# Reading a minibinder's interface with an AraC effector-binding domain

The starting design is a 65-residue minibinder that lays two helices against its target, an AraC effector-binding domain-containing protein from the Bacteroidota/Chlorobiota group. All structures and binding changes here are computed predictions, not laboratory observations.

Target sequence: MNKEIQPEATLIGLSLQRKTTNKNNQSAKDCGMLWQQFETGNYFDKIPNKLTGEILAVYHDYEGDHTQPYSYFIGCKVASGTQVPEGLDSLQMPGGLYTKIVAHGKMPDCVGDAWRTIWNTHHPRAYKPDFEVYDERCADWNNAEVDIYLSITE

Starting design: NILNPQELKDEIERYARRLWHLYYLYMPAVSTGASLEEQQRPKSEEEEAMAIFKALRAEYRRRAQ

The two are predicted to dock like this:
């Protein structure tokens, strides 16, 4: 298992207003709606001082393991100290230890399938932030690659 | 003009962002079971952008070899 240390990061984007859950496909609906909001509102263009063009989808503040509620956020890494525009949210991600899993295939199913494999595999999960990285590799949605960074204990 | 490496990377990212935007902007009905005709995107715009994106990415990868 490859282990990577990720530095702390400041993100600006949109937060889901309420925690979601994986039960009954609730998170697929809630997270998909936030992506729809993010894109239809052109929020990518509204985020100032982006460090890269990568969009991160962040799973955070878990109430337990993957079967319990958690918070969800979509945004970009920004320069430290960037003021948050009206209508946007910020998220401070702590630094930590991660393993990277690459989801590949047809969007959005390939990401869901990768998560189901993660849930059915014994990973030493820390349940601190986990995140997905969306860059040009996912633009061909019939043959996409999406990095999943899974926080781990050691 | 031949794009320098940074210009090439910028163009790849611009087209990737455009394709990603088209994906979500014009595919909202997929999860609701709407008909394919209701889900119709501007296919010529998508096809053109995808062809350009793939060509730019192939060139970028070629230069990195």
């Amino acid at each position: 298992m490859n282990k990577e240390i990720q530095p702390e990061a400041t993100l600006i984007g949109l937060s889901l207003q309420r925690k979601t859950t994986n039960k009954n496909n609730q998170s697929a609906k809630d997270c998909g709606m936030l992506w729809q909001q993010f894109e239809t509102g052109n929020y990518f263009d509204k985020i100032p001082n982006k460090l890269t063009g990568e969009i991160l989808a962040v799973y955070h503040d878990y109430e337990g393991d993957h079967t319990q509620p958690y918070s969800y956020f979509i945004g970009c890494k920004v320069a430290s100290g960037t003021q948050v525009p009206e209508g946007l949210d910020s998220l401070q991600m702590p630094g930590g230890l991660y393993t990277k899993i690459v989801a590949h295939g047809k969007m959005p199913d390939c990401v869901g399938d990768a998560w189901r494999t993660i849930w059915n595999t014994h990973h030493p999960r820390a349940y601190k932030p986990d995140f997905e990285v969306y860059d040009e590799r996912c633009a061909d949605w019939n043959n996409a690659e999406v990095d999943i960074y899974l926080s781990i204990t050691e | 003009n031949i794009l320098n490496p940074q210009e090439l990377k910028d163009e790849i990212e611009r087209y990737a962002r455009r394709l990603w935007h088209l994906y979500y902007l014009y595919m909202p009905a997929v999860s609701t079971g709407a008909s394919l005709e209701e889900q119709q995107r501007p296919k010529s715009e998508e096809e053109e952008a995808m062809a350009i994106f793939k060509a730019l990415r192939a060139e970028y990868r070629r230069r990195a070899q």

On the binder's first helix, Arg17, Trp20, His21 and Tyr24 gather around Glu39 in a target helix. The second helix brings Met50, Phe53 and Lys54 to an acidic target loop spanning Glu136 to Trp141, which the first helix also touches. Each design is made from the running best, initially this one.

## The acidic loop and the target helix

Problem: I need a binder at least as good as the running best. Does Met50 to His clear that bar?

Solution: No, it is predicted to fall far short. Met50, on the second helix, rests against the target's Asp140, and with histidine no reliable pose emerges. A rigid, polar ring may fit poorly where a flexible chain lay.

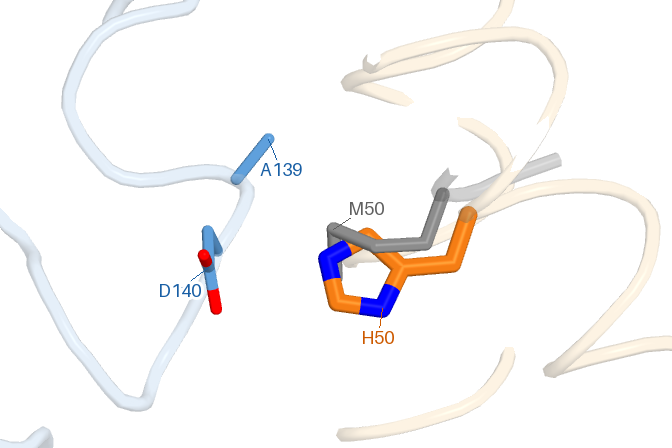
Met50 to His near target Ala139 and Asp140, with the old side chain gray, the new one orange and target residues blue. In every panel, a dashed line is a polar contact in that particular model; the description keeps to bonds found in a majority of the models.

Problem: Would ordering Ile12 to Val give me a better binder than I have now?

Solution: No, the prediction is an equivalent binder. Either side chain lies against the target's Glu136 from the first helix, so isoleucine's extra carbon seems dispensable. The running best keeps Ile12.

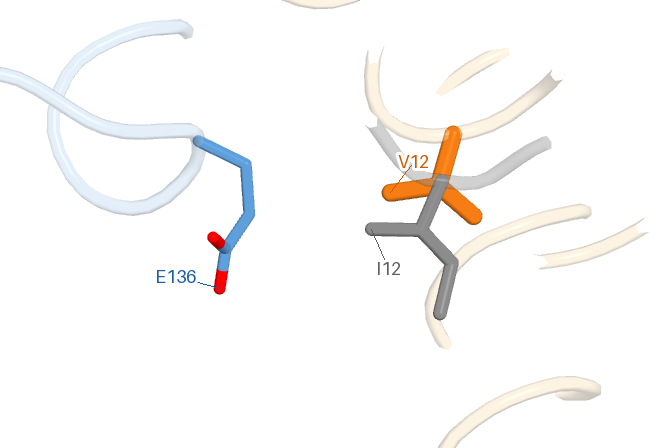
Ile12 to Val beside target Glu136.

Problem: Weaker or stronger: the binder with Arg17 to Ala?

Solution: Much weaker, as modelled. Arg17 forms a salt bridge with the target's Glu39 and leans on its Phe44. Alanine has neither the charge nor the reach, which may be why this design cannot be placed with confidence.

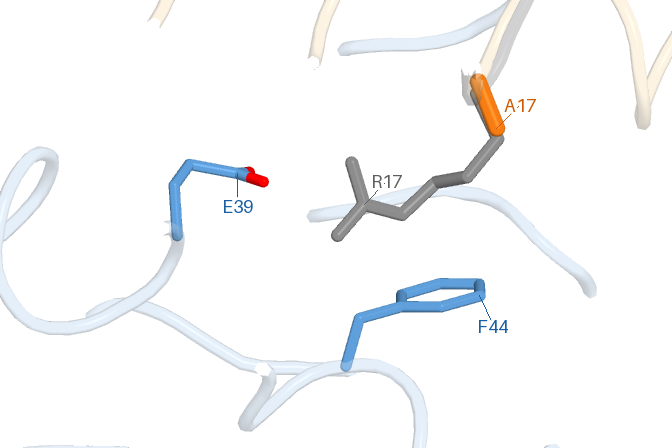
Arg17 to Ala, laid onto the earlier pose, with target Glu39 and Phe44.

Problem: Evaluate the effect on affinity of Ala16 to Asn together with Tyr23 to Asn.

Solution: Predicted affinity decreases. These first-helix residues originally meet the target loop, Ala16 at Glu136 and Tyr23 at Trp141. The new pose is uncertain, and neither replacement can be blamed separately.

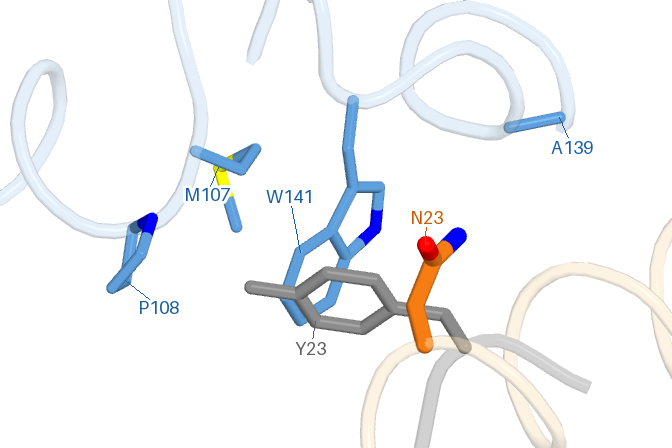
Tyr23 to Asn with target Met107, Pro108, Ala139 and Trp141.

Problem: True or false: relative to the running best, His21 to Lys would favor binding.

Solution: False; binding is expected to stay about the same. His21 hydrogen-bonds to the target's Glu39, while lysine rests against that residue and bonds to the target's Asn42. One polar contact apparently substitutes for another, and His21 stays.

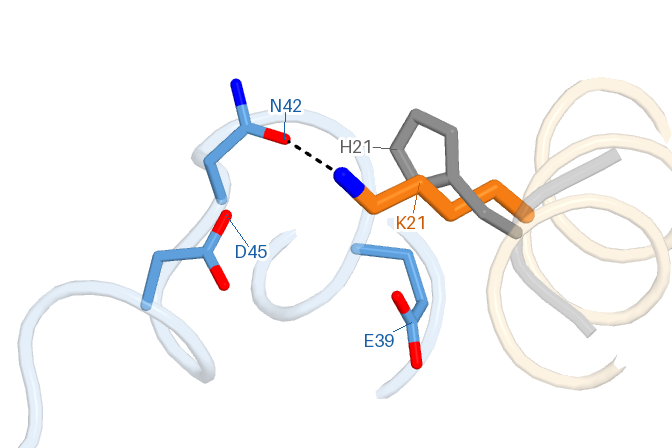
His21 to Lys with target Glu39, Asn42 and Asp45.

Problem: Is the design with Arg17 to Gln at least as good as the running best?

Solution: No, its computed binding falls far short, and no dependable pose is found. Glutamine can hydrogen-bond but cannot make the salt bridge to the target's Glu39. Together with the alanine result, this suggests that arginine's charge, length or both matter.

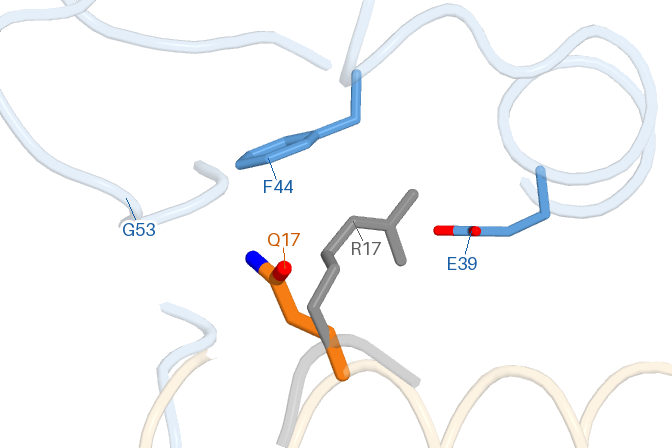
Arg17 to Gln, laid onto the earlier pose, with target Glu39, Phe44 and Gly53.

## The first helix along the target loop

Problem: Would ordering Tyr23 to Lys give me a better binder?

Solution: Yes, a far better one by prediction, and it becomes the running best. Lysine lies against the target's Trp141 as tyrosine did, while that ring gains contact with the binder's Trp20 and loses it with Glu46. Lysine's hydrocarbon stem suits an aromatic face, and its charge may complement the acidic loop, although no new salt bridge appears.

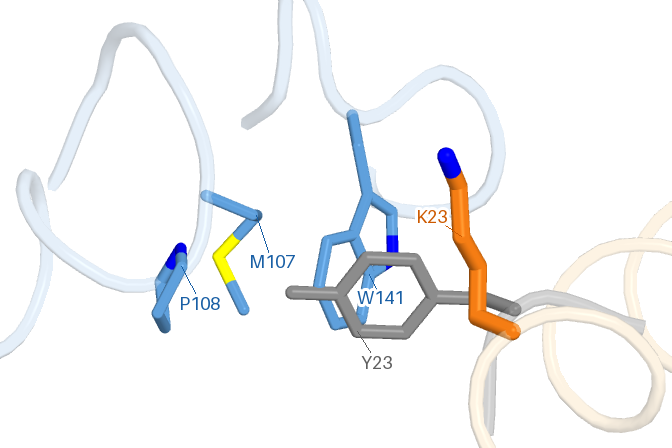
Tyr23 to Lys with target Met107, Pro108 and Trp141.

Problem: Weaker or stronger: the binder with Ala16 to Lys?

Solution: Far weaker in the prediction. Alanine's methyl group sits against the target's Glu136, and lysine leaves the binder without a convincing placement. Opposite charges should attract, so lack of room is a plausible cause.

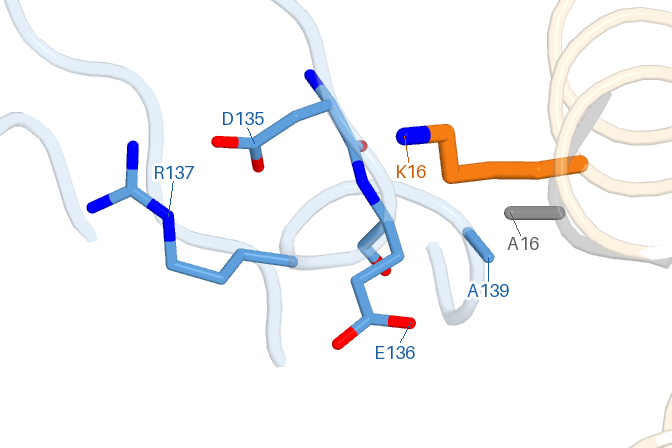
Ala16 to Lys with target Asp135, Glu136, Arg137 and Ala139.

Problem: Evaluate how Lys23 to Ala, combined with Ala29 to Val, affects affinity.

Solution: Computed affinity drops sharply. Ala23 still touches the target's Trp141, now joined by the binder's Met27, and position 29 only grazes the target's Gln36 either way. These contacts do not explain the drop. Losing lysine's charge may contribute, but the valine cannot be ruled out.

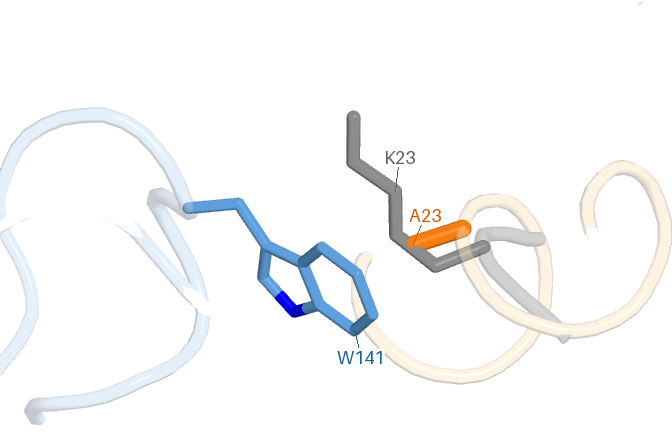
Lys23 to Ala beside target Trp141.

Problem: True or false: Trp20 to Leu would favor binding.

Solution: False; it is predicted to disfavor binding. Trp20 nestles among the target's Trp35, Met107, Tyr134, Cys138 and Trp141 and hydrogen-bonds to its Glu39. Leucine reaches only Glu39 and Trp141, and the binder's His21 loses its bond to Glu39 too. Leucine probably underfills the pocket while offering no polar contact in return.

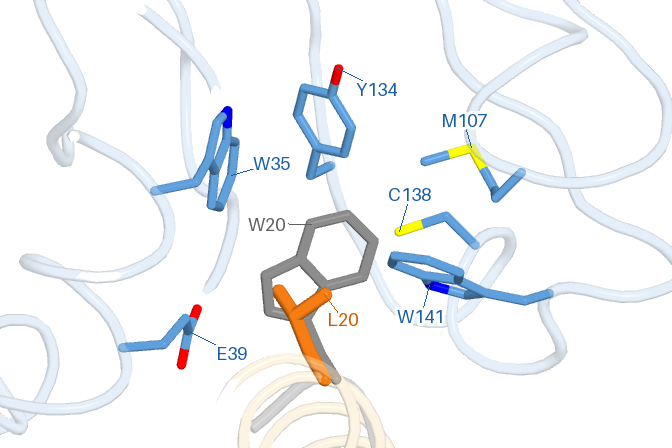
Trp20 to Leu with target Trp35, Glu39, Met107, Tyr134, Cys138 and Trp141.

Problem: I need to match or beat the running best. Does Ala16 to Leu manage that?

Solution: No, modelled binding falls far below it. Alanine's fit against the target's Glu136 gives way to an unresolved pose. Since a hydrophobic chain fares as poorly as a charged one, bulk looks like the shared difficulty.

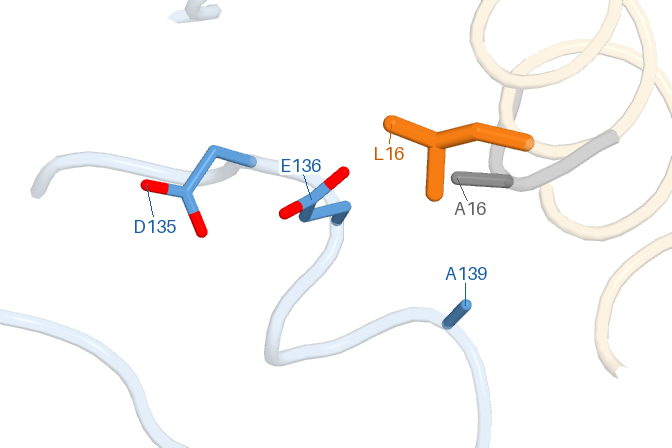
Ala16 to Leu with target Asp135, Glu136 and Ala139.

## The aromatic pocket and its flanks

Problem: Would ordering Tyr24 to Phe with Tyr60 to Arg improve on my present binder?

Solution: Yes, a better binder is predicted, and both replacements carry forward. Phe24 preserves the contacts with the target's Trp35, Gln36 and Glu39, including a backbone hydrogen bond to Gln36, though not the one with Trp141. On the second helix, Tyr60 had no steady partner, whereas Arg60 and nearby Arg57 now form salt bridges with the target's Glu136. Charge pairing is an appealing explanation, but neither replacement is tested alone.

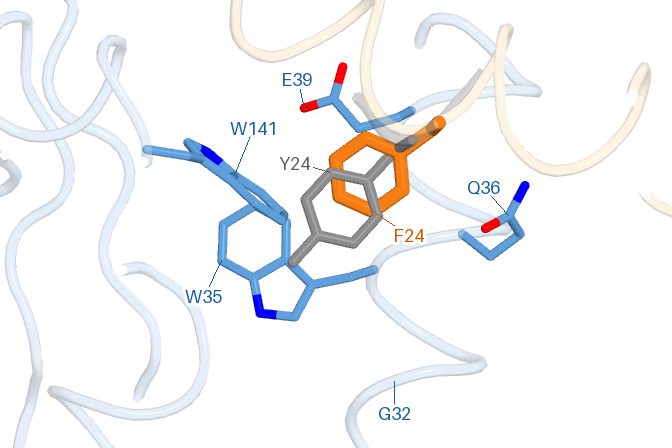
Tyr24 to Phe with target Gly32, Trp35, Gln36, Glu39 and Trp141.

Problem: Weaker or stronger: the binder with Ala16 to Gly and Trp20 to Gln?

Solution: Neither, as computed, so the running best stands. Gly16 merely brushes the target loop. Gln20 gives up much of the pocket but hydrogen-bonds to the backbone of the target's Asp135 and touches its Cys138 and Ala139. The binder's Phe24 trades target Gln36 for Tyr134, its Leu25 picks up Gln36 and Glu39, and its His21 loses a bond to the Glu39 backbone. This rearrangement may offset the missing tryptophan.

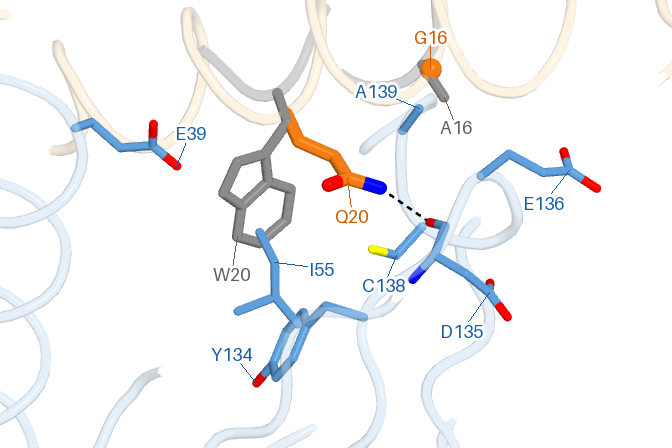
Trp20 to Gln and Ala16 to Gly, with target residues including Tyr134, Asp135, Glu136 and Cys138.

Problem: Evaluate the effect of Pro28 to Glu on affinity.

Solution: Predicted affinity increases, making this the running best. Pro28 scarcely reaches the target's Gln36, whereas glutamate settles against its Thr40, although the binder's His21 loses some contact with Glu39. The new packing may help, as may removing a proline from the first helix, since proline cannot donate a backbone hydrogen bond.

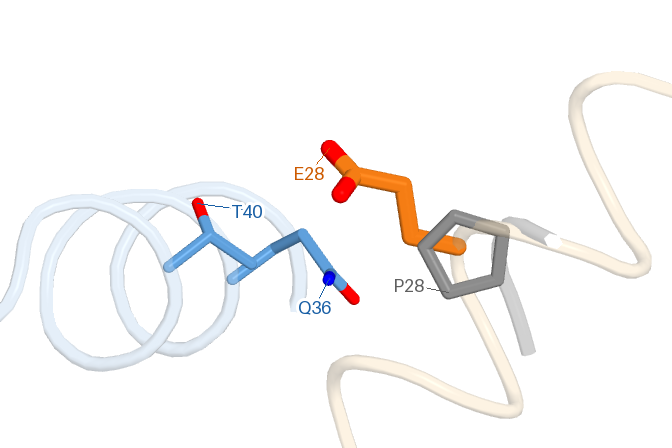
Pro28 to Glu with target Gln36 and Thr40.

Problem: True or false: Ile12 to Asn plus Leu19 to Phe would favor binding.

Solution: False; the pair is expected to disfavor binding strongly. Ile12 and Leu19 rest on the target's Glu136 and Ala139 respectively, and the new design has no trustworthy pose. Polarity at 12, bulk at 19 or both could be responsible.

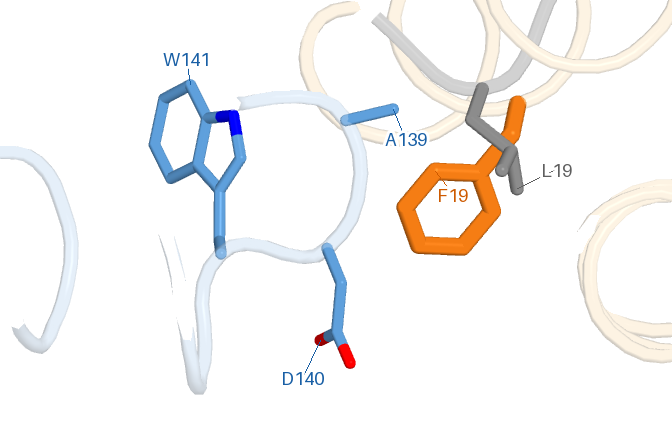
Leu19 to Phe, laid onto the earlier pose, with target Ala139, Asp140 and Trp141.

Problem: With the running best as the bar, does Trp20 to Lys plus Lys23 to Ala clear it?

Solution: No, it is predicted to fall short. Lys20 touches only the target's Trp35 and Glu39, while Ala23 stays against its Trp141. The binder's His21 and Leu25 gain contact with target Thr40, and His21 bonds to Asn42, but Arg17 leaves target Ile55. An emptier pocket and the lost charge at 23 are both possible causes.

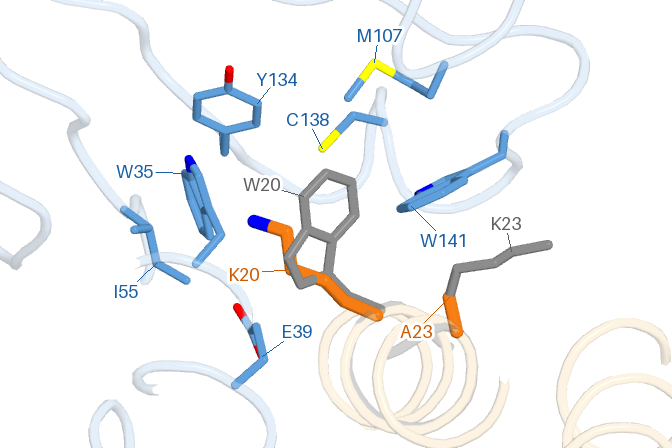
Trp20 to Lys and Lys23 to Ala, with target residues including Trp35, Glu39 and Trp141.

## The whole interface

The best design overall carries Tyr23 to Lys, Tyr24 to Phe, Pro28 to Glu and Tyr60 to Arg. It is predicted to bind far better than the start, with a confidently modelled interface.

Final design: NILNPQELKDEIERYARRLWHLKFLYMEAVSTGASLEEQQRPKSEEEEAMAIFKALRAERRRRAQ

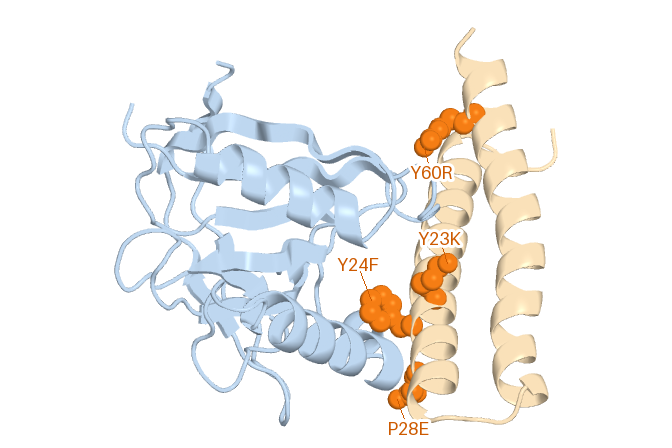
The final complex, with the target pale blue, the binder pale orange and side chains that differ from the start as orange spheres.

The predictions favor a first helix with arginine at 17 for the target's Glu39, lysine at 23 against its Trp141, and glutamate over proline at 28 beside its Thr40. Tryptophan at 20 and an aromatic ring at 24 cover the patch around the target's Trp35, although glutamine at 20 does about as well when paired with glycine at 16. On the second helix, the favored design keeps Met50 and presents Lys54, Arg57 and Arg60 to the target's acidic Asp140 and Glu136.

Valine at binder position 12 and lysine at 21 appear tolerated. The predictions argue against large side chains at 16, shorter neutral ones at 17, leucine at 20, histidine at 50, and asparagine at 12 combined with phenylalanine at 19.